Mutating a nanobody against an archaeal PIN domain-containing protein

The target, a PIN domain-containing protein from Archaea: MSVIGLDTCSIIDIFRGDKSIKKFLINNNEVLSATILSYLELQFGINPDDKDHKEEQKYYDNFFSEILHFRLTDKACKKTSEIHWKLRKKGRKIDQFDCTIAGIFLSNGVNKILTRNTKHFERIDKIRVIRY

The starting nanobody, numbered sequentially along its chain: QVQLVESGGGLVQPGGSLRLSCAASGFTLSDYHMSWVRQAPGEGFEWVSSILFFGMVLDGDSAKGRFTTSRDDAKNTLYLQMSNLQPEDTGVYYCATDRGFGSRRQFDSWGQGTQVTVSS

Predicted structure:
Amino acid sequence: MSVIGLDTCSIIDIFRGDKSIKKFLINNNEVLSATILSYLELQFGINPDDKDHKEEQKYYDNFFSEILHFRLTDKACKKTSEIHWKLRKKGRKIDQFDCTIAGIFLSNGVNKILTRNTKHFERIDKIRVIRY
Amino acid sequence: QVQLVESGGGLVQPGGSLRLSCAASGFTLSDYHMSWVRQAPGEGFEWVSSILFFGMVLDGDSAKGRFTTSRDDAKNTLYLQMSNLQPEDTGVYYCATDRGFGSRRQFDSWGQGTQVTVSS
Repeated sequence: MSVIGLDTCSIIDIFRGDKSIKKFLINNNEVLSATILSYLELQFGINPDDKDHKEEQKYYDNFFSEILHFRLTDKACKKTSEIHWKLRKKGRKIDQFDCTIAGIFLSNGVNKILTRNTKHFERIDKIRVIRY
Repeated sequence: QVQLVESGGGLVQPGGSLRLSCAASGFTLSDYHMSWVRQAPGEGFEWVSSILFFGMVLDGDSAKGRFTTSRDDAKNTLYLQMSNLQPEDTGVYYCATDRGFGSRRQFDSWGQGTQVTVSS
């Protein structure tokens, strides 16, 4: 059973019931995984003083308690640095959040990322970008 | 014609159990995120639980450890197994198609509800 990584946009698309990601997930039997950085990105949309966001917070907490998700470890940090400098040697760079997400996944042996935004990850060696 | 029909509510003593059913017609339940939502007398709606279209269940605080949400695709029916019921669980329970994030979501279709009353 292979593992596929979700970025933040694909997680949001799951919550929204997006038809394209639904079709992909119904037709594929891969184990879904996420990173703590996507949890952090979702937290940016949560105002702790907003009563309406309290239920949304519970939804995110429950989702992340059920899905395999990876932390930002020392190993992941080093992998992120390797990705950053390899891209820089080629005269390229990507968003630091996306670079870190890839570093976390690669440090855990996950090389497939399911995303709507293929440009975010397509330049990273060893990452197979799956669009939906 | 899209319809959701809840059933299985009733009067039960504290500590008791009930199994709610939500029969869907006019659409396939597994194509949608489905949610249980309840409303106590004089209060707003509270999200109880959801089942995502790929089968993952998300439980709200009221459901954790006591309620189990499941889906029978062959019968096109959503279930809520409730145990250890307490008076504060009293209310009308609805099933609904869920367009978004938890109880803040605007549900596209929902049923008439089924009354659950927990009292001595």

All structures and binding effects described here were predicted by computation, and none was measured.

1. The first mutant carried F101P in the nanobody's CDR3. Phe101 had no dependable contacts, since the starting design could not be placed reliably on the target. The mutation was predicted to be very helpful, and the mutant became the template, the best design so far. Pro101 nestled against target Phe15, Glu56, Tyr59 and Tyr60. Its compact ring probably suited this aromatic patch while stiffening the loop.

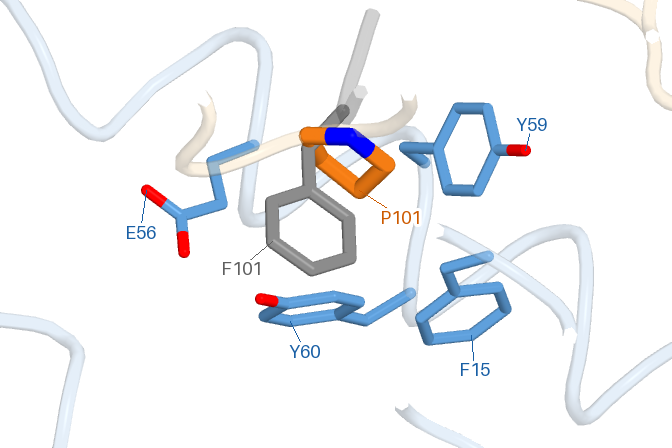
F101P beside target Phe15, Glu56, Tyr59 and Tyr60, with the old side chain gray, the new one orange and target residues blue. The close-ups each come from a single predicted structure, whose polar contacts are dashed; only those that persist from model to model count as bonds in the text.

2. H33N replaced a CDR1 histidine that lay against target Phe15 and hydrogen-bonded to the backbone of Ile14 and Phe15. This too was predicted to be very helpful, and was carried forward. Asn33 kept both bonds, while nanobody Trp47 gained a backbone hydrogen bond to target Glu55 and nanobody Phe53 reached target Ile14. The smaller amide may have allowed better seating.

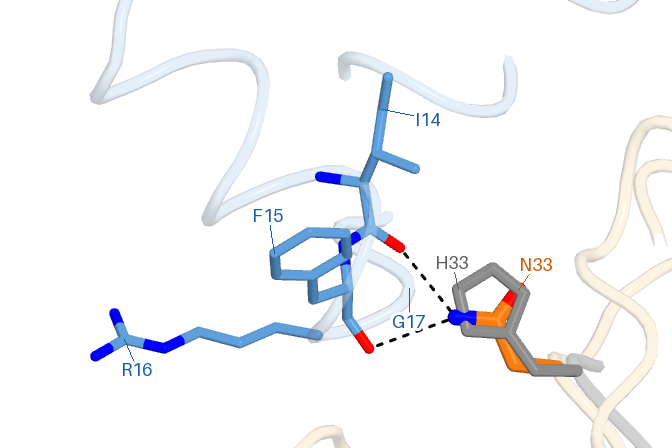
H33N with target Ile14, Phe15, Arg16 and Gly17.

3. D98N and R99L removed two CDR3 charges. Asp98 had grazed target Phe15 and Tyr59, and Arg99 target Phe15 and Arg16. Together they were predicted to be very harmful. Both new residues made only faint contact, and nanobody Gly100 lost its backbone hydrogen bond with target Phe15, suggesting a disturbed loop.

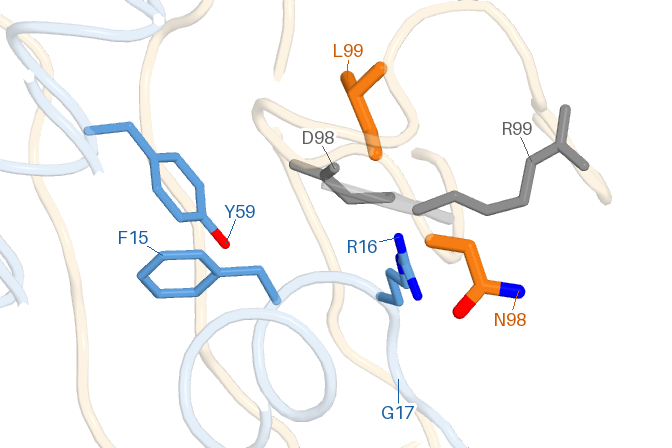
D98N and R99L with target Phe15, Arg16, Gly17 and Tyr59.

4. G100D altered that CDR3 glycine, whose backbone bonded to the backbone of target Phe15. The prediction was a very harmful change. Asp100 lost the bond and merely brushed target Arg16. A side chain here may have prevented the loop from adopting its earlier shape.

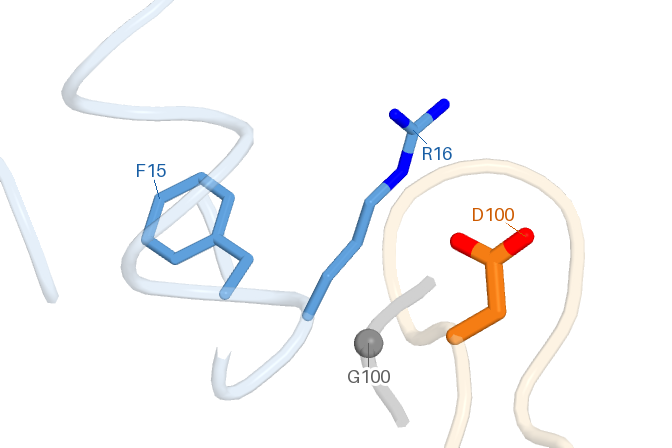
G100D with target Phe15 and Arg16.

5. P101L exchanged the proline, then resting on target Glu56, Tyr59 and Tyr60, for leucine. It was predicted to be very harmful. Leu101 touched target Phe15 and Tyr60, but the backbone bond from nanobody Gly100 disappeared. Hydrophobicity apparently could not replace proline's shape and rigidity.

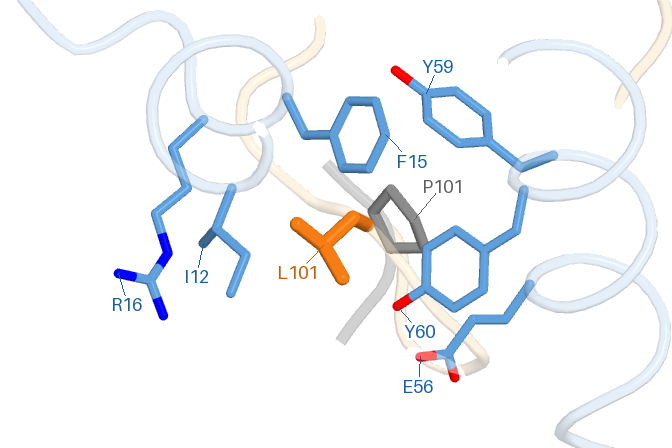
P101L with target Ile12, Phe15, Arg16, Glu56, Tyr59 and Tyr60.

6. L58Q and D59S came together in CDR2. Leu58 had leaned on target Tyr59, Asn62 and Phe63, and Asp59 had made a backbone hydrogen bond to target Asn62. The pair was predicted to be very harmful. Ser59 kept that bond and Gln58 added one to the backbone of target Tyr59, but nanobody Trp47 lost its bond to target Glu55. A polar amide may have suited the aromatic surface poorly, although neither mutation was isolated.

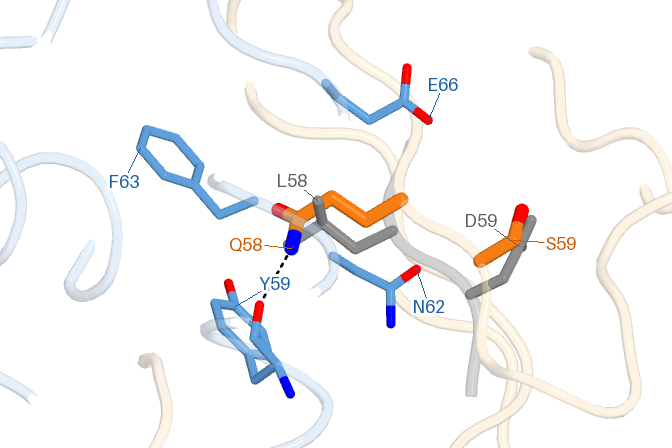
L58Q and D59S with target Tyr59, Asn62, Phe63 and Glu66.

7. F53N and V57G shrank two CDR2 residues. Phe53 had covered target Ile14, Lys22 and Leu25, whereas Val57 only skimmed target Glu66. Predicted to be helpful, this mutant became the template. Asn53 hydrogen-bonded to the backbone of target Gly17, nanobody Phe54 settled onto target Leu25, and nanobody Asp31 formed a salt bridge with target Lys22. These gains plausibly outweighed nanobody Met56 leaving target Glu66 and Ile67, but the credit belonged to the pair.

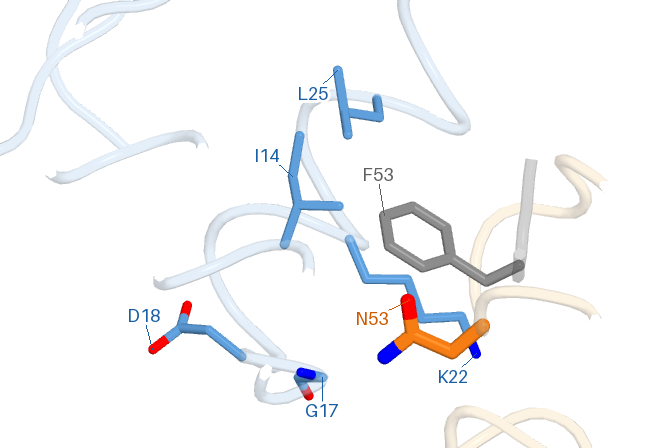
F53N with target Ile14, Gly17, Asp18, Lys22 and Leu25.

8. L58R put a positive charge in place of the leucine lying on target Tyr59, Asn62 and Phe63. The effect was predicted to be very harmful, and the mutant had no reliable binding position. As with glutamine, the likely problem was a polar group on a surface suited to hydrocarbon.

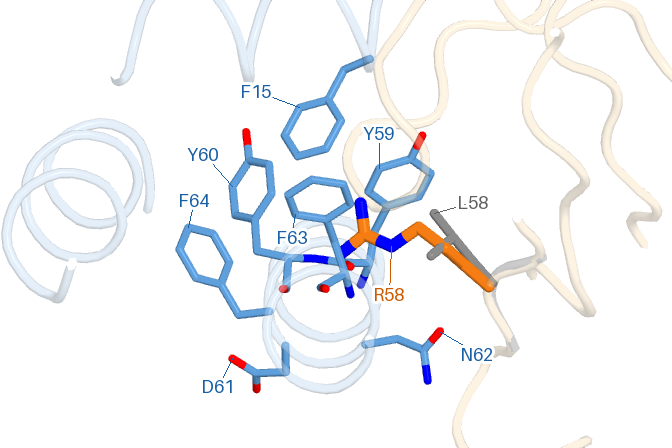
L58R overlaid on the template's pose, with target Phe15, Tyr59, Tyr60, Asn62 and Phe63.

9. P101F and R105G changed CDR3, where Pro101 met target Phe15, Glu56, Tyr59 and Tyr60, and Arg105 had no consistent partner. This mutant was predicted to be very harmful. Phe101 retained only target Glu56 and Tyr59, and nanobody Asp61 parted from target Lys58. The result fitted a preference for proline, though R105G may have contributed.

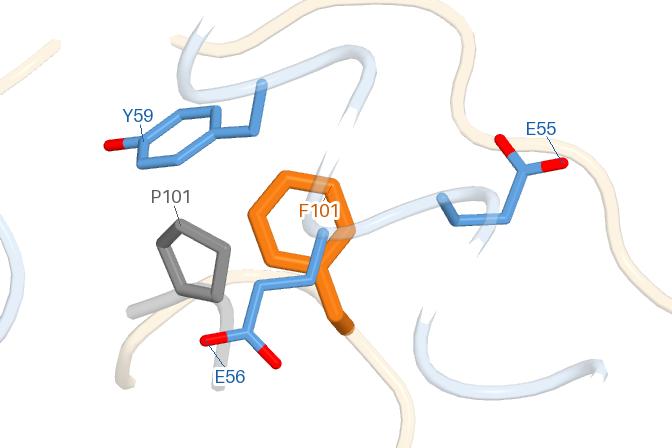
P101F with target Glu55, Glu56 and Tyr59, the template overlaid on the mutant's pose.

10. N53T was paired with G100S. Asn53 had bonded to the backbone of target Gly17 and touched Lys22, while Gly100 by then only grazed target Phe15. The combination was predicted to be very harmful. Thr53 kept the lysine contact but lost the bond, and Ser100 lay against target Arg16. Either the missing amide or the lost glycine flexibility could have been responsible.

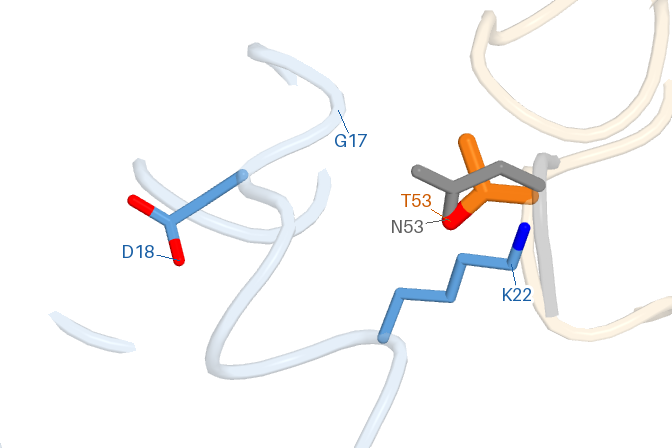
N53T with target Gly17, Asp18 and Lys22.

11. D59E lengthened the CDR2 residue that made a backbone hydrogen bond to target Asn62. It was predicted to be harmless but no improvement, so the template stayed. Glu59 preserved the bond, which probably depended little on side-chain length. The salt bridge between nanobody Asp61 and target Lys58 vanished without evident cost.

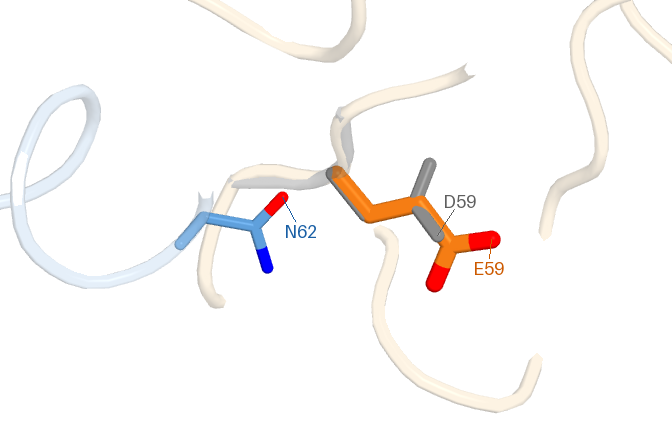
D59E with target Asn62.

12. N53D swapped the amide that bonded to target Gly17 for a similarly sized carboxylate. A harmful effect was predicted. Asp53 still touched target Lys22 but lost the Gly17 bond, and nanobody Asp61 again lost its salt bridge. Unlike asparagine, charged aspartate cannot donate a side-chain hydrogen bond to a backbone carbonyl, which likely explained the decline.

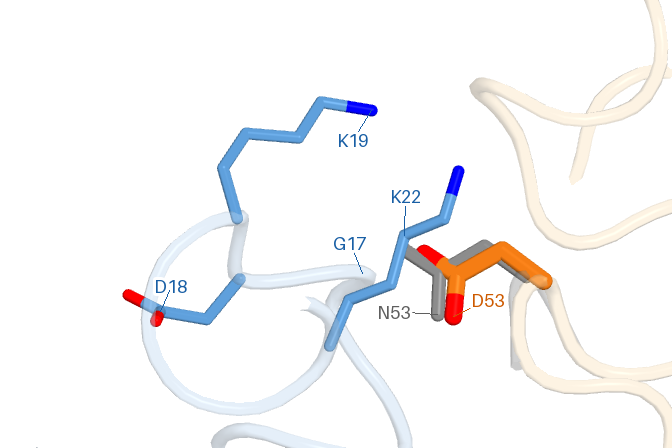
N53D with target Gly17, Asp18, Lys19 and Lys22.

13. S50I accompanied N53D in the next mutant. Ser50 in CDR2 had lightly touched target Tyr59, and Asn53 had contacted target Gly17 and Lys22. The pair was predicted to be harmful, like N53D alone. Ile50 remained marginal, and although nanobody Leu52 gained target Ile14 and Phe15, nanobody Leu58 left target Tyr59. The reshuffled packing apparently did not compensate for the missing Gly17 bond.

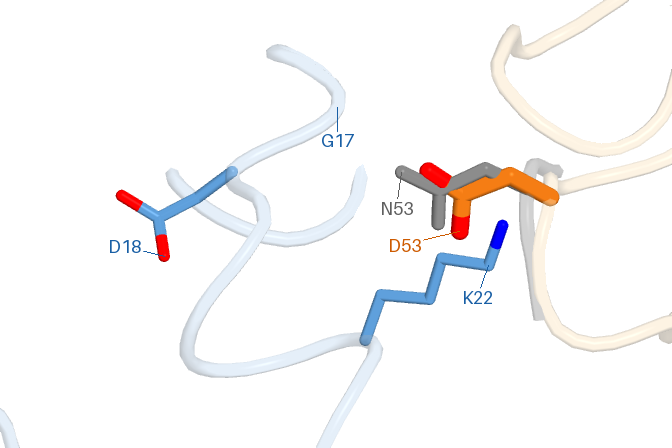
N53D in the double mutant, with target Gly17, Asp18 and Lys22.

14. D31R and G102T altered CDR1 and CDR3. Asp31 had rested on target Lys19 and formed a salt bridge with Lys22, while Gly102 brushed target Glu56. The prediction was very harmful, with no dependable placement of the nanobody. Repulsion between Arg31 and the two lysines was a plausible cause, but this mutant alone could not separate the mutations.

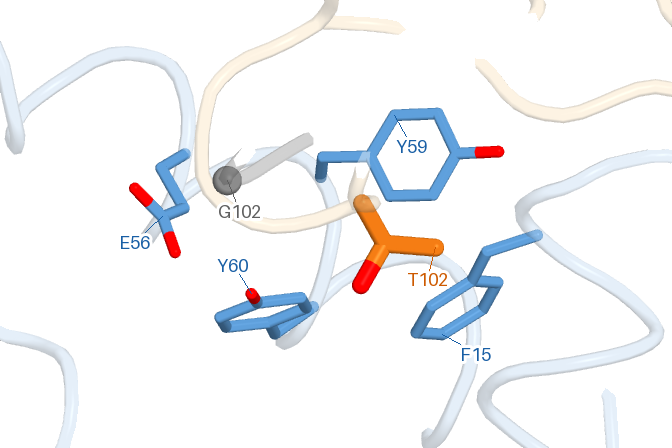
G102T overlaid on the template's pose, with target Phe15, Glu56, Tyr59 and Tyr60.

15. D31Y replaced the same aspartate, next to target Lys19 and Lys22, with a neutral aromatic ring. This was predicted to be very harmful, again leaving the binding position uncertain. Since no positive charge was added, losing the small acidic partner for the lysines was probably damaging in itself.

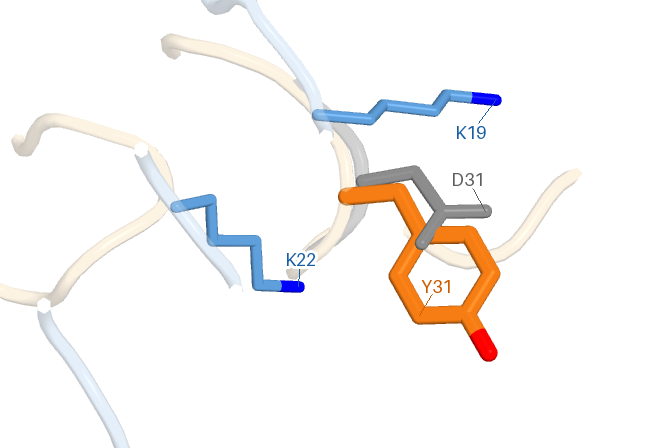
D31Y overlaid on the template's pose, with target Lys19 and Lys22.

16. G102N added a side chain where glycine had just grazed target Glu56. The mutation was predicted to be harmless, without displacing the template. Asn102 skimmed target Ile12, Glu56 and Tyr60, and nanobody Gly100 regained its backbone bond with target Phe15. The position seemed to have room to spare, though the restored bond brought no evident gain.

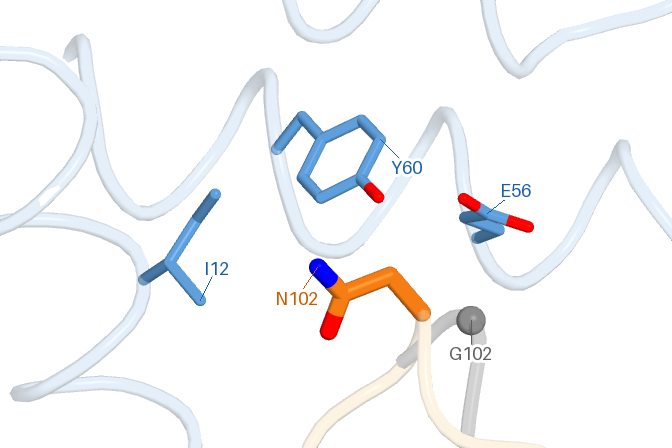
G102N with target Ile12, Glu56 and Tyr60.

17. G57I enlarged a CDR2 residue that made only glancing contact with target Asn62 and Glu66. It was predicted to be harmless and was not adopted. Ile57 remained just as peripheral. This tolerance of bulk suggested that F53N, more than V57G, had driven the gain in mutant 7.

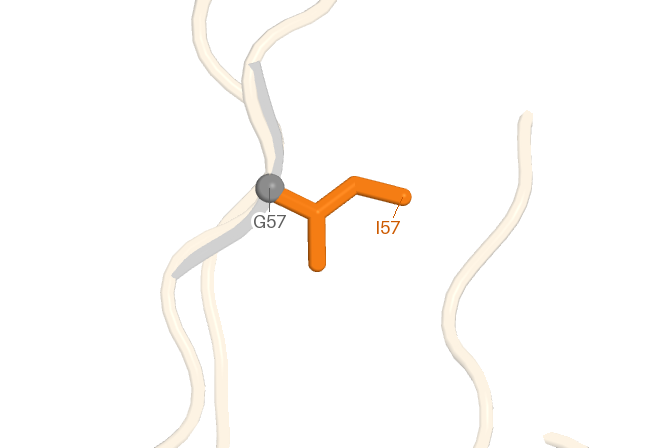
G57I, with no target residue near enough to be drawn.

18. G102T was tried alone, replacing the glycine at the edge of target Glu56. The predicted effect was harmless, leaving the template unchanged. Thr102 lightly touched target Ile12, Arg16, Leu42 and Tyr60, and the bond between nanobody Gly100 and target Phe15 returned. This pointed to D31R as the main liability in mutant 14.

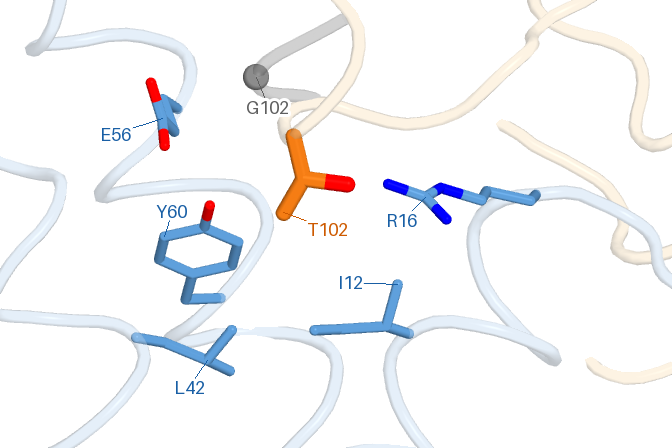
G102T with target Ile12, Arg16, Leu42, Glu56 and Tyr60.

The best design overall was mutant 7, carrying H33N, F53N, V57G and F101P. It had a confidently modelled interface and was predicted to bind far better than the starting nanobody.

Its sequence: QVQLVESGGGLVQPGGSLRLSCAASGFTLSDYNMSWVRQAPGEGFEWVSSILNFGMGLDGDSAKGRFTTSRDDAKNTLYLQMSNLQPEDTGVYYCATDRGPGSRRQFDSWGQGTQVTVSS

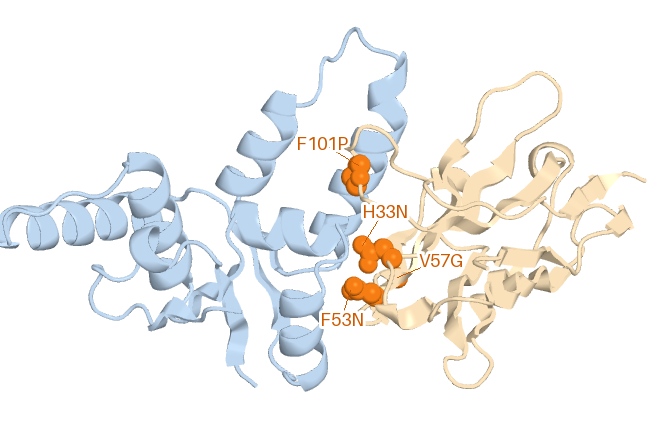
The final complex, with the target pale blue, the nanobody pale orange and the side chains that differ from the start as orange spheres.

For this target, the predictions favored compact nonpolar residues on the aromatic surface: nanobody Pro101 against target Phe15, Tyr59 and Tyr60, and nanobody Leu58 against target Tyr59 and Phe63. They also favored asparagines at nanobody positions 33 and 53, bonding to the target backbone at Ile14, Phe15 and Gly17, and aspartate at 31, facing target Lys19 and Lys22.

Other modelled contacts were never mutated directly. Nanobody Phe54 lay on target Ile14, Leu25 and Leu32, nanobody Leu52 and Met56 on target Phe63, and nanobody Trp47 on target Lys58 and Tyr59.

Nanobody positions 57, 59 and 102 accepted the single mutations tried without predicted benefit. The predictions argued against larger residues at 101, polar or charged ones at 58, replacing Gly100 or the Asp98 and Arg99 pair, giving up the amide at 53, and removing the negative charge at 31.